Substitutions in a minibinder against an excisionase-family domain

The target was an excisionase-family DNA binding domain from Bacteroidales.

Target sequence: MGIQELLNSNRNVSITISAIELKEFANILIDEAVARFTPHEETYLTVFQASKRLGVDRSTLWRWDKENYLKTIKIGSKVRYRLSDIEKILEGQA

Starting minibinder: SPENSPEFRLRRRLLIGGREVMAKVRREAEEEGIEEEGGEPYVTFPFNPKEESPSALFLRYFLLYIFAKRNQ

Predicted structure:
Amino acid sequence: MGIQELLNSNRNVSITISAIELKEFANILIDEAVARFTPHEETYLTVFQASKRLGVDRSTLWRWDKENYLKTIKIGSKVRYRLSDIEKILEGQA
Amino acid sequence: SPENSPEFRLRRRLLIGGREVMAKVRREAEEEGIEEEGGEPYVTFPFNPKEESPSALFLRYFLLYIFAKRNQ
């Protein structure tokens, strides 16, 4: 039985889980929450968010990616931008 | 506002659920006389994928995490 079949089930089941792996996962979530509220946390923006923040359209963002001026990041099948990269561009526009 | 974002609400519920699940792990370790840090117990949880509790949500994401990790 695959994981999606289990998660889509309408039945109560009993799952037996390693306490060590549970502790590791819980700590990962806590660490992510702490990191999110620190200044060095990397934030990823969508194409729409990057366009609005930089004041440019999608065609400009596409060209900048090809020119290596502002590279995209792939997360799964989705295109994202590093906020830190965008902020470097904005600081240079002084 | 940030506290109204779907991501923030999901993260908050996952943290709450994680604390609830780990509290159960600690109680069962104490009942067996095993120190939480020194034990290697397996814990059995009732799990209903359609339950909207923080514990069920946490366990759902934990299962997804474990399967993704083991498929690397």

All structures and binding effects here are model predictions, and experiments might show something different.

1. The first design combined L14Y and V43E, and the modelled interface deteriorated. The binder's L14 had rested against target L29, while V43, in the binder's strand, had made a backbone hydrogen bond with target I17. The variant could not be placed reliably. A bulkier ring or a charge in the strand might have been responsible, and the starting design remained the incumbent.

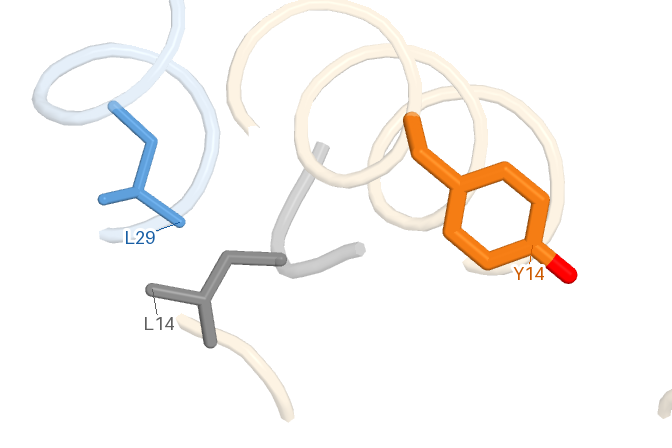
L14Y beside target L29, with the variant laid onto the earlier pose; in close-ups the old side chain is gray, the new one orange and target residues blue. Dashes in these pictures mark polar contacts in a single prediction; some don't hold up in repeat predictions, and the text doesn't count them.

2. With Y65W, the modelled interface held level. In the binder's second helix, Y65 had touched target F25, and the larger tryptophan reached target E24 and I28 as well. There was evidently room for a bigger ring, but the extra coverage brought no advantage, and tyrosine stayed.

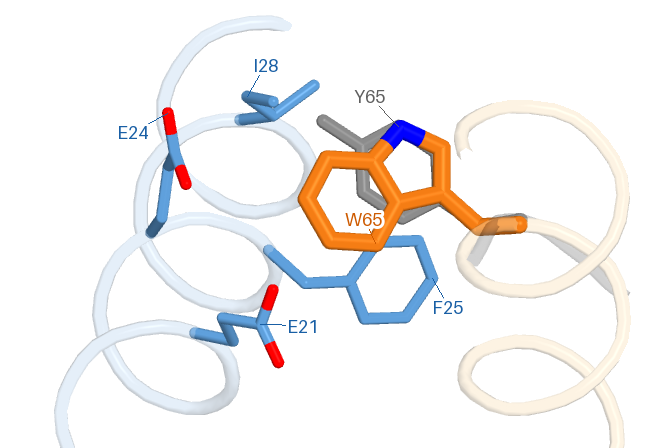
Y65W with target E21, E24, F25 and I28.

3. F8V, R11V and V25W, all in the first helix, left the modelled interface much as it was. The new valines sat closer against target F37 and A33, and W25 lay along target I17 to L22, hydrogen bonding to the I17 backbone. However, binder L15, V21 and M22 lost contacts with target I30, L22 and K23, respectively. Gains and losses may have cancelled, and the incumbent stood.

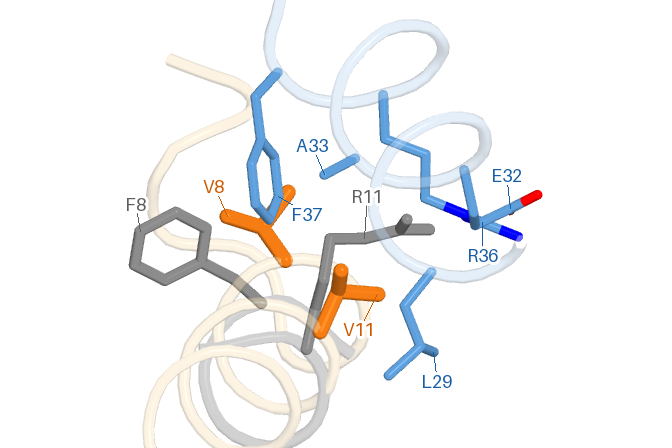
R11V and F8V with target L29, E32, A33, R36 and F37.

4. Next came L59E with R60K, and the modelled interface deteriorated. Binder L59 had touched target I15, while R60 had lain against target L7 and hydrogen bonded to its backbone. No dependable pose emerged. A carboxylate beside isoleucine is plausibly costly, though the shorter lysine could also have contributed. Neither was kept.

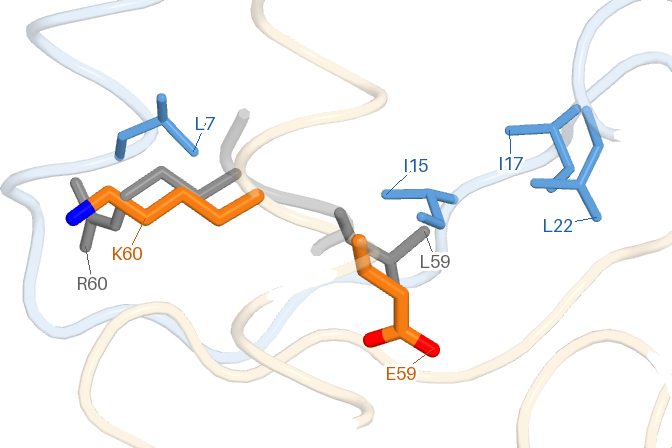
R60K and L59E with target L7, I15, I17 and L22.

5. The modelled interface deteriorated under F47A, F58H and F62L. Binder F47 had covered target L7, V13 and I15, while F58 and F62 had shared the hydrophobic patch around target L22 and F25. The variant's position was uncertain. Smaller or more polar side chains probably covered these surfaces poorly, although no single substitution could be blamed, and the phenylalanines stayed.

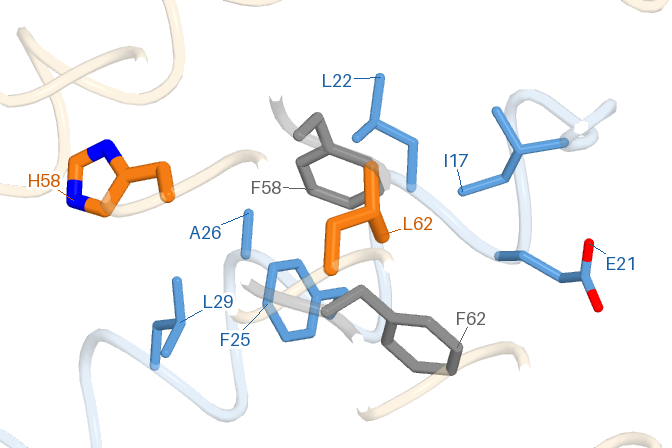
F62L and F58H with target I17, E21, L22, F25, A26 and L29.

6. N48F made little difference to the modelled interface. The binder's loop asparagine had hydrogen bonded to target N12; phenylalanine gave up that bond and spread across target N10, R11 and N12. Binder L59 also lost touch with target I15. Broader contact seemed only to offset the losses, so the incumbent was unchanged.

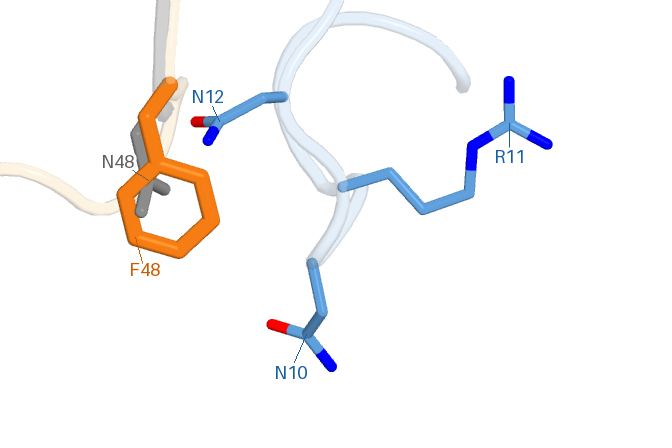
N48F with target N10, R11 and N12, the old binder laid onto the new pose.

7. After E40S, the modelled interface was about the same. The glutamate, in the loop before the binder's strand, had leaned on target I20, whereas serine only grazed target A19. Binder P41 also stopped nestling against A19. These contacts apparently mattered little, and serine was not adopted.

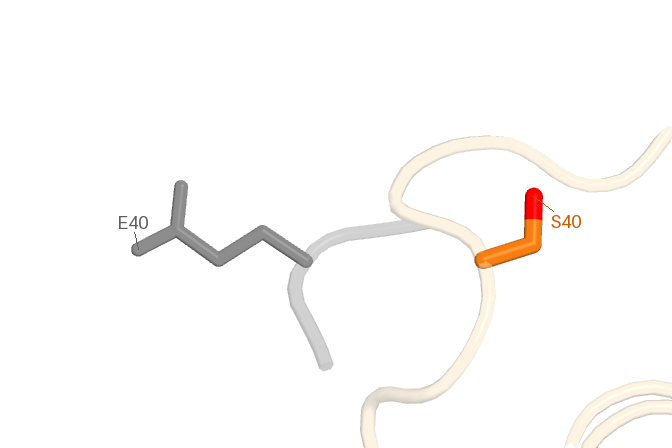
E40S, the old binder laid onto the new pose, with no target residue near enough to draw.

8. Y42W neither improved nor harmed the modelled interface appreciably. Tryptophan lay over target T16, I17 and S18, just as tyrosine had. A larger ring on this part of the binder's strand found no new partner, which may explain the tie. Y42 was retained.

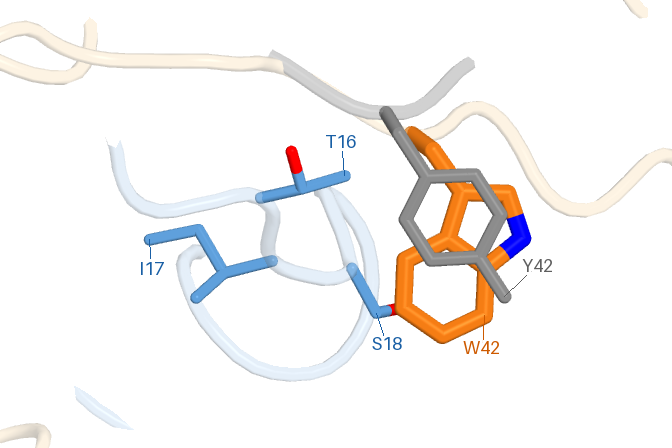
Y42W with target T16, I17 and S18, the old binder laid onto the new pose.

9. With E40Q, the modelled interface stayed essentially level. Like serine, glutamine lost target I20 and merely brushed target A19, though it kept the glutamate's length. Together the variants suggested that this position did not need a negative charge. The incumbent carried on.

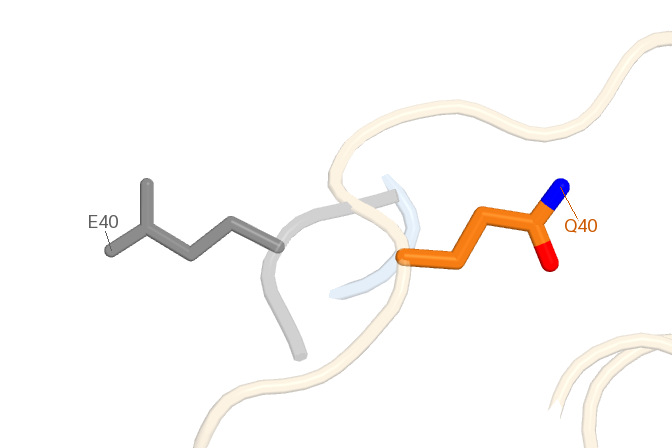
E40Q, the old binder laid onto the new pose, with no target residue within drawing range.

10. E37R, Y42K and R60H together produced no clear change in the modelled interface. Binder position 37 exchanged a glancing contact with target K23 for one with T16. K42 still lay on target T16 and I17, and H60 still touched target L7, without the backbone hydrogen bond. Neither that bond nor the ring at 42 appeared essential in this combination, which was set aside.

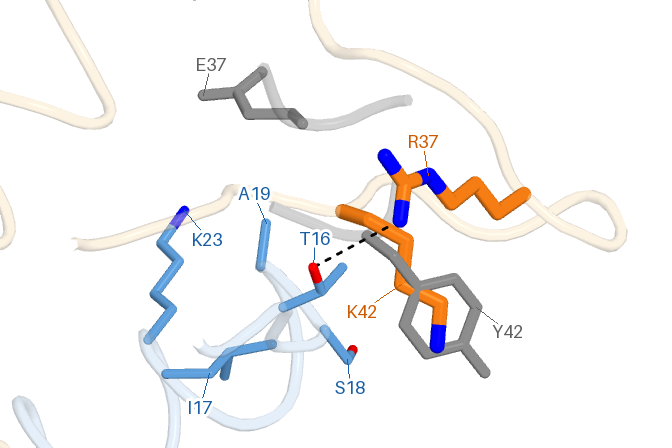
Y42K and E37R with target T16, I17, S18, A19 and K23.

11. The next design carried F67D, and the modelled interface improved. Late in the binder's second helix, phenylalanine had touched target I3. Aspartate preserved that contact and added a hydrogen bond to target Q4, while binder F47 gained contact with target L6. A short acceptor probably suited the neighbouring amide better than a nonpolar ring did. This became the incumbent.

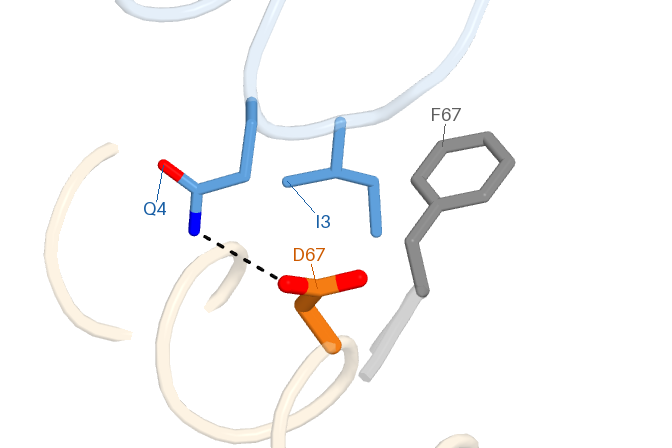
F67D with target I3 and Q4.

12. F62I alone made the modelled interface deteriorate. The binder's ring had reached across target I17, E21, L22 and F25, where the target's strand meets its helix. With isoleucine there was no trustworthy pose. Hydrophobicity alone therefore seemed insufficient: the site probably needed the ring's size and shape, consistent with the earlier design containing F62L. F62 stayed.

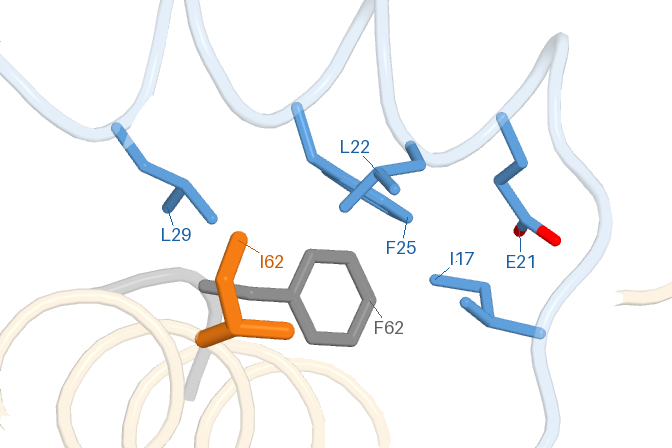
F62I with target I17, E21, L22, F25 and L29.

13. Under E37W, V43S and D67V, the modelled interface deteriorated sharply. Binder E37 had held no stable contact, V43 had paired with the backbone of target I17, and D67 had bonded to target Q4. The variant could not be positioned with confidence. Valine cannot make that side-chain bond, and serine favors strands less than valine does, but their effects were inseparable from the tryptophan's. All were dropped.

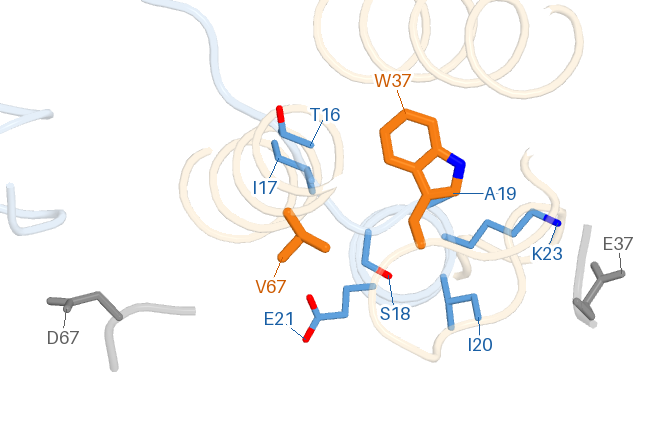
D67V and E37W near target T16 to E21 and K23, the variant laid onto the earlier pose.

14. G18A improved the modelled interface. The glycine, in the binder's first helix, had made no lasting contact, and the added methyl group only brushed target A26. So slight a contact hardly explained the gain; alanine may instead have steadied the helix, since it favors that conformation more than glycine does. A18 joined the incumbent.

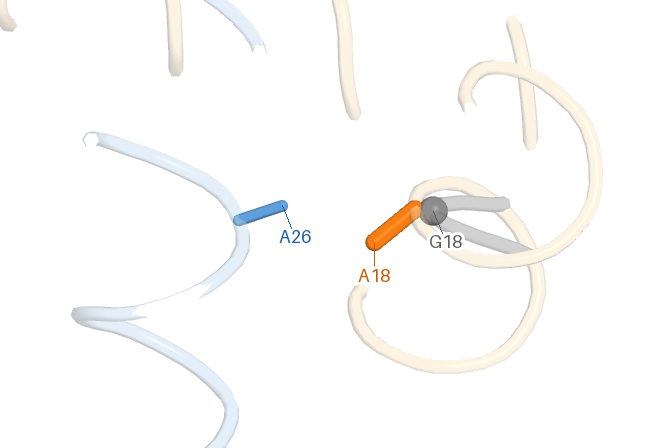
G18A with target A26, the old binder laid onto the new pose.

15. E3N, F47V and L59E brought a large deterioration of the modelled interface. Binder N3 only grazed target P39. V47 kept the phenylalanine's partners, target L6, L7, V13 and I15, though presumably with less surface buried. E59 lost target I15, and binder F45 shifted from target L22 to I15. L59E had now appeared in two poorer designs, making it a suspect, although never tested alone. The incumbent stood.

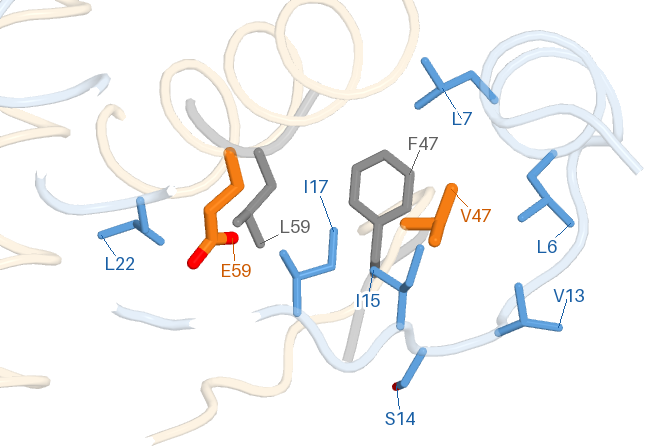
F47V and L59E with target L6, L7, V13, S14, I15, I17 and L22.

16. When N48S was paired with L64F, the modelled interface deteriorated. Serine kept the hydrogen bond to target N12 but no longer nestled against it. Binder L64 had sat on target L7, whereas phenylalanine only skimmed L7 and Q4. Looser packing at either position could have accounted for the result, and neither substitution was retained.

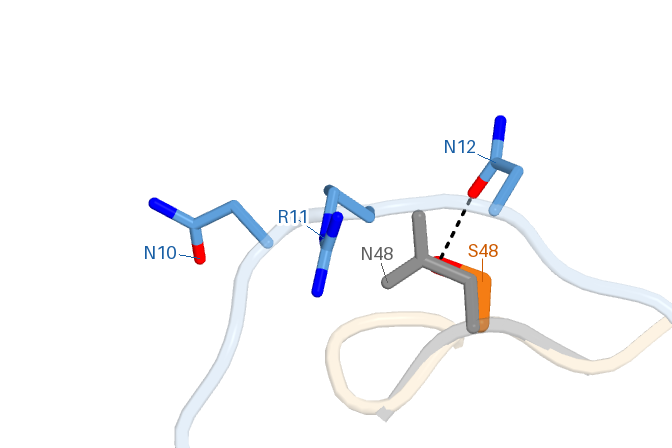
N48S with target N10, R11 and N12.

17. With R11L and P41F, the modelled interface improved. In the incumbent, binder R11 had formed a salt bridge with target E32 but sat close to the like-charged target R36. Leucine removed both interactions and lay against target L29, E32 and A33. F41 kept the backbone hydrogen bond to target A19 and added packing there. Relief of repulsion and better nonpolar contact were both plausible causes, and the pair entered the incumbent together.

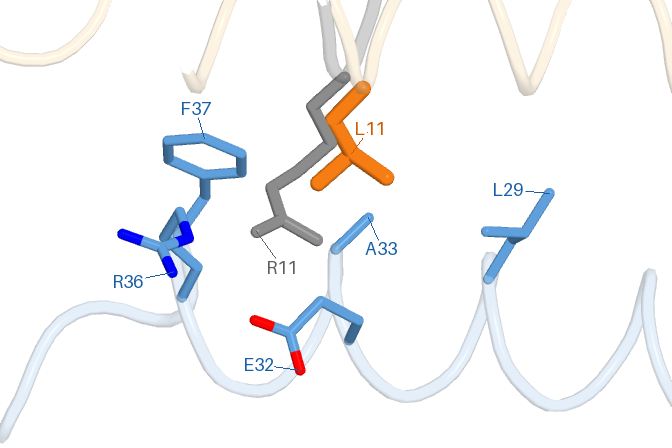
R11L with target L29, E32, A33, R36 and F37.

18. F8L, E30R and E51D came next, and the modelled interface improved. Binder F8 had touched target F37; leucine reached R36 too, and binder R12 also settled against F37. Positions 30 and 51 had no persistent target contact before or after. The contact changes pointed toward L8, but indirect effects of the other substitutions could not be excluded. All three were carried forward.

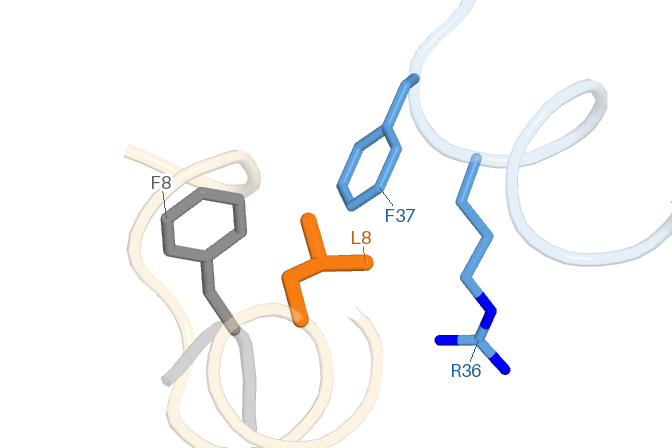
F8L with target R36 and F37.

19. L11M left the modelled interface roughly unchanged. Methionine touched target E32 and A33, as leucine did in the incumbent. This position in the binder's first helix seemed to accept either uncharged, hydrophobic side chain, and leucine stayed.

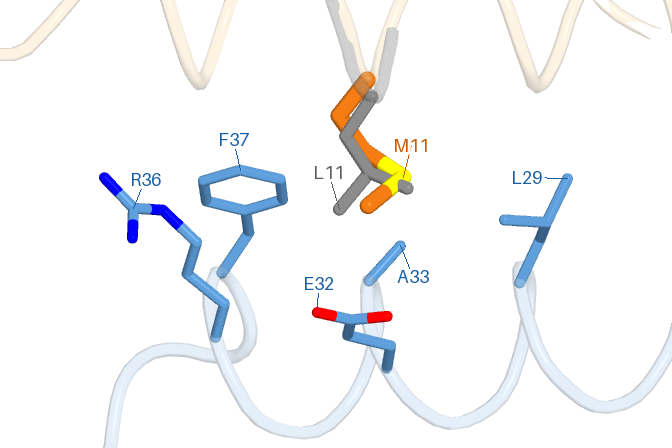
L11M with target L29, E32, A33, R36 and F37.

The best design overall was design 18, carrying F8L, R11L, G18A, E30R, P41F, E51D and F67D. Its modelled interface was greatly improved over the start, and its pose was predicted with confidence.

Final minibinder: SPENSPELRLLRRLLIGAREVMAKVRREAREEGIEEEGGEFYVTFPFNPKDESPSALFLRYFLLYIDAKRNQ

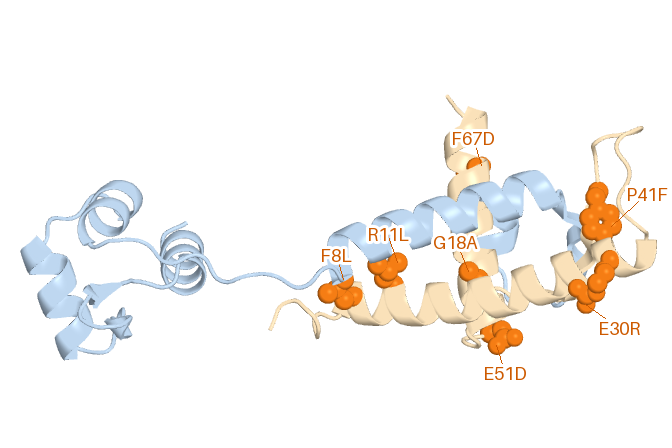
The whole final complex, with the target pale blue, the binder pale orange and side chains that differ from the start as orange spheres.

For this target, the predictions favored a binder strand paired with the target's strand, supported by hydrophobic helices. Binder F41, V43, F45 and F47 made backbone hydrogen bonds with target A19, I17, I15 and V13, respectively. Binder F58 and F62 covered the patch around target L22 and F25, while F47 covered target L6, L7, V13 and I15. The case for an aromatic ring was clearest at 62, where isoleucine alone was unfavorable.

Around that core, the predictions favored a short hydrogen bond acceptor at binder position 67, facing target Q4, and alanine over glycine at 18. Leucine at 8 and leucine or methionine at 11 suited the target's helix from E32 to F37, although both leucines arrived with other substitutions. Binder positions 40, 42 and 65 tolerated the replacements tried without benefiting.

The predictions argued against shrinking the core phenylalanines and, on evidence only from combined substitutions, against a charge at binder position 59, polar replacements for V43, or rings in place of L14 and L64.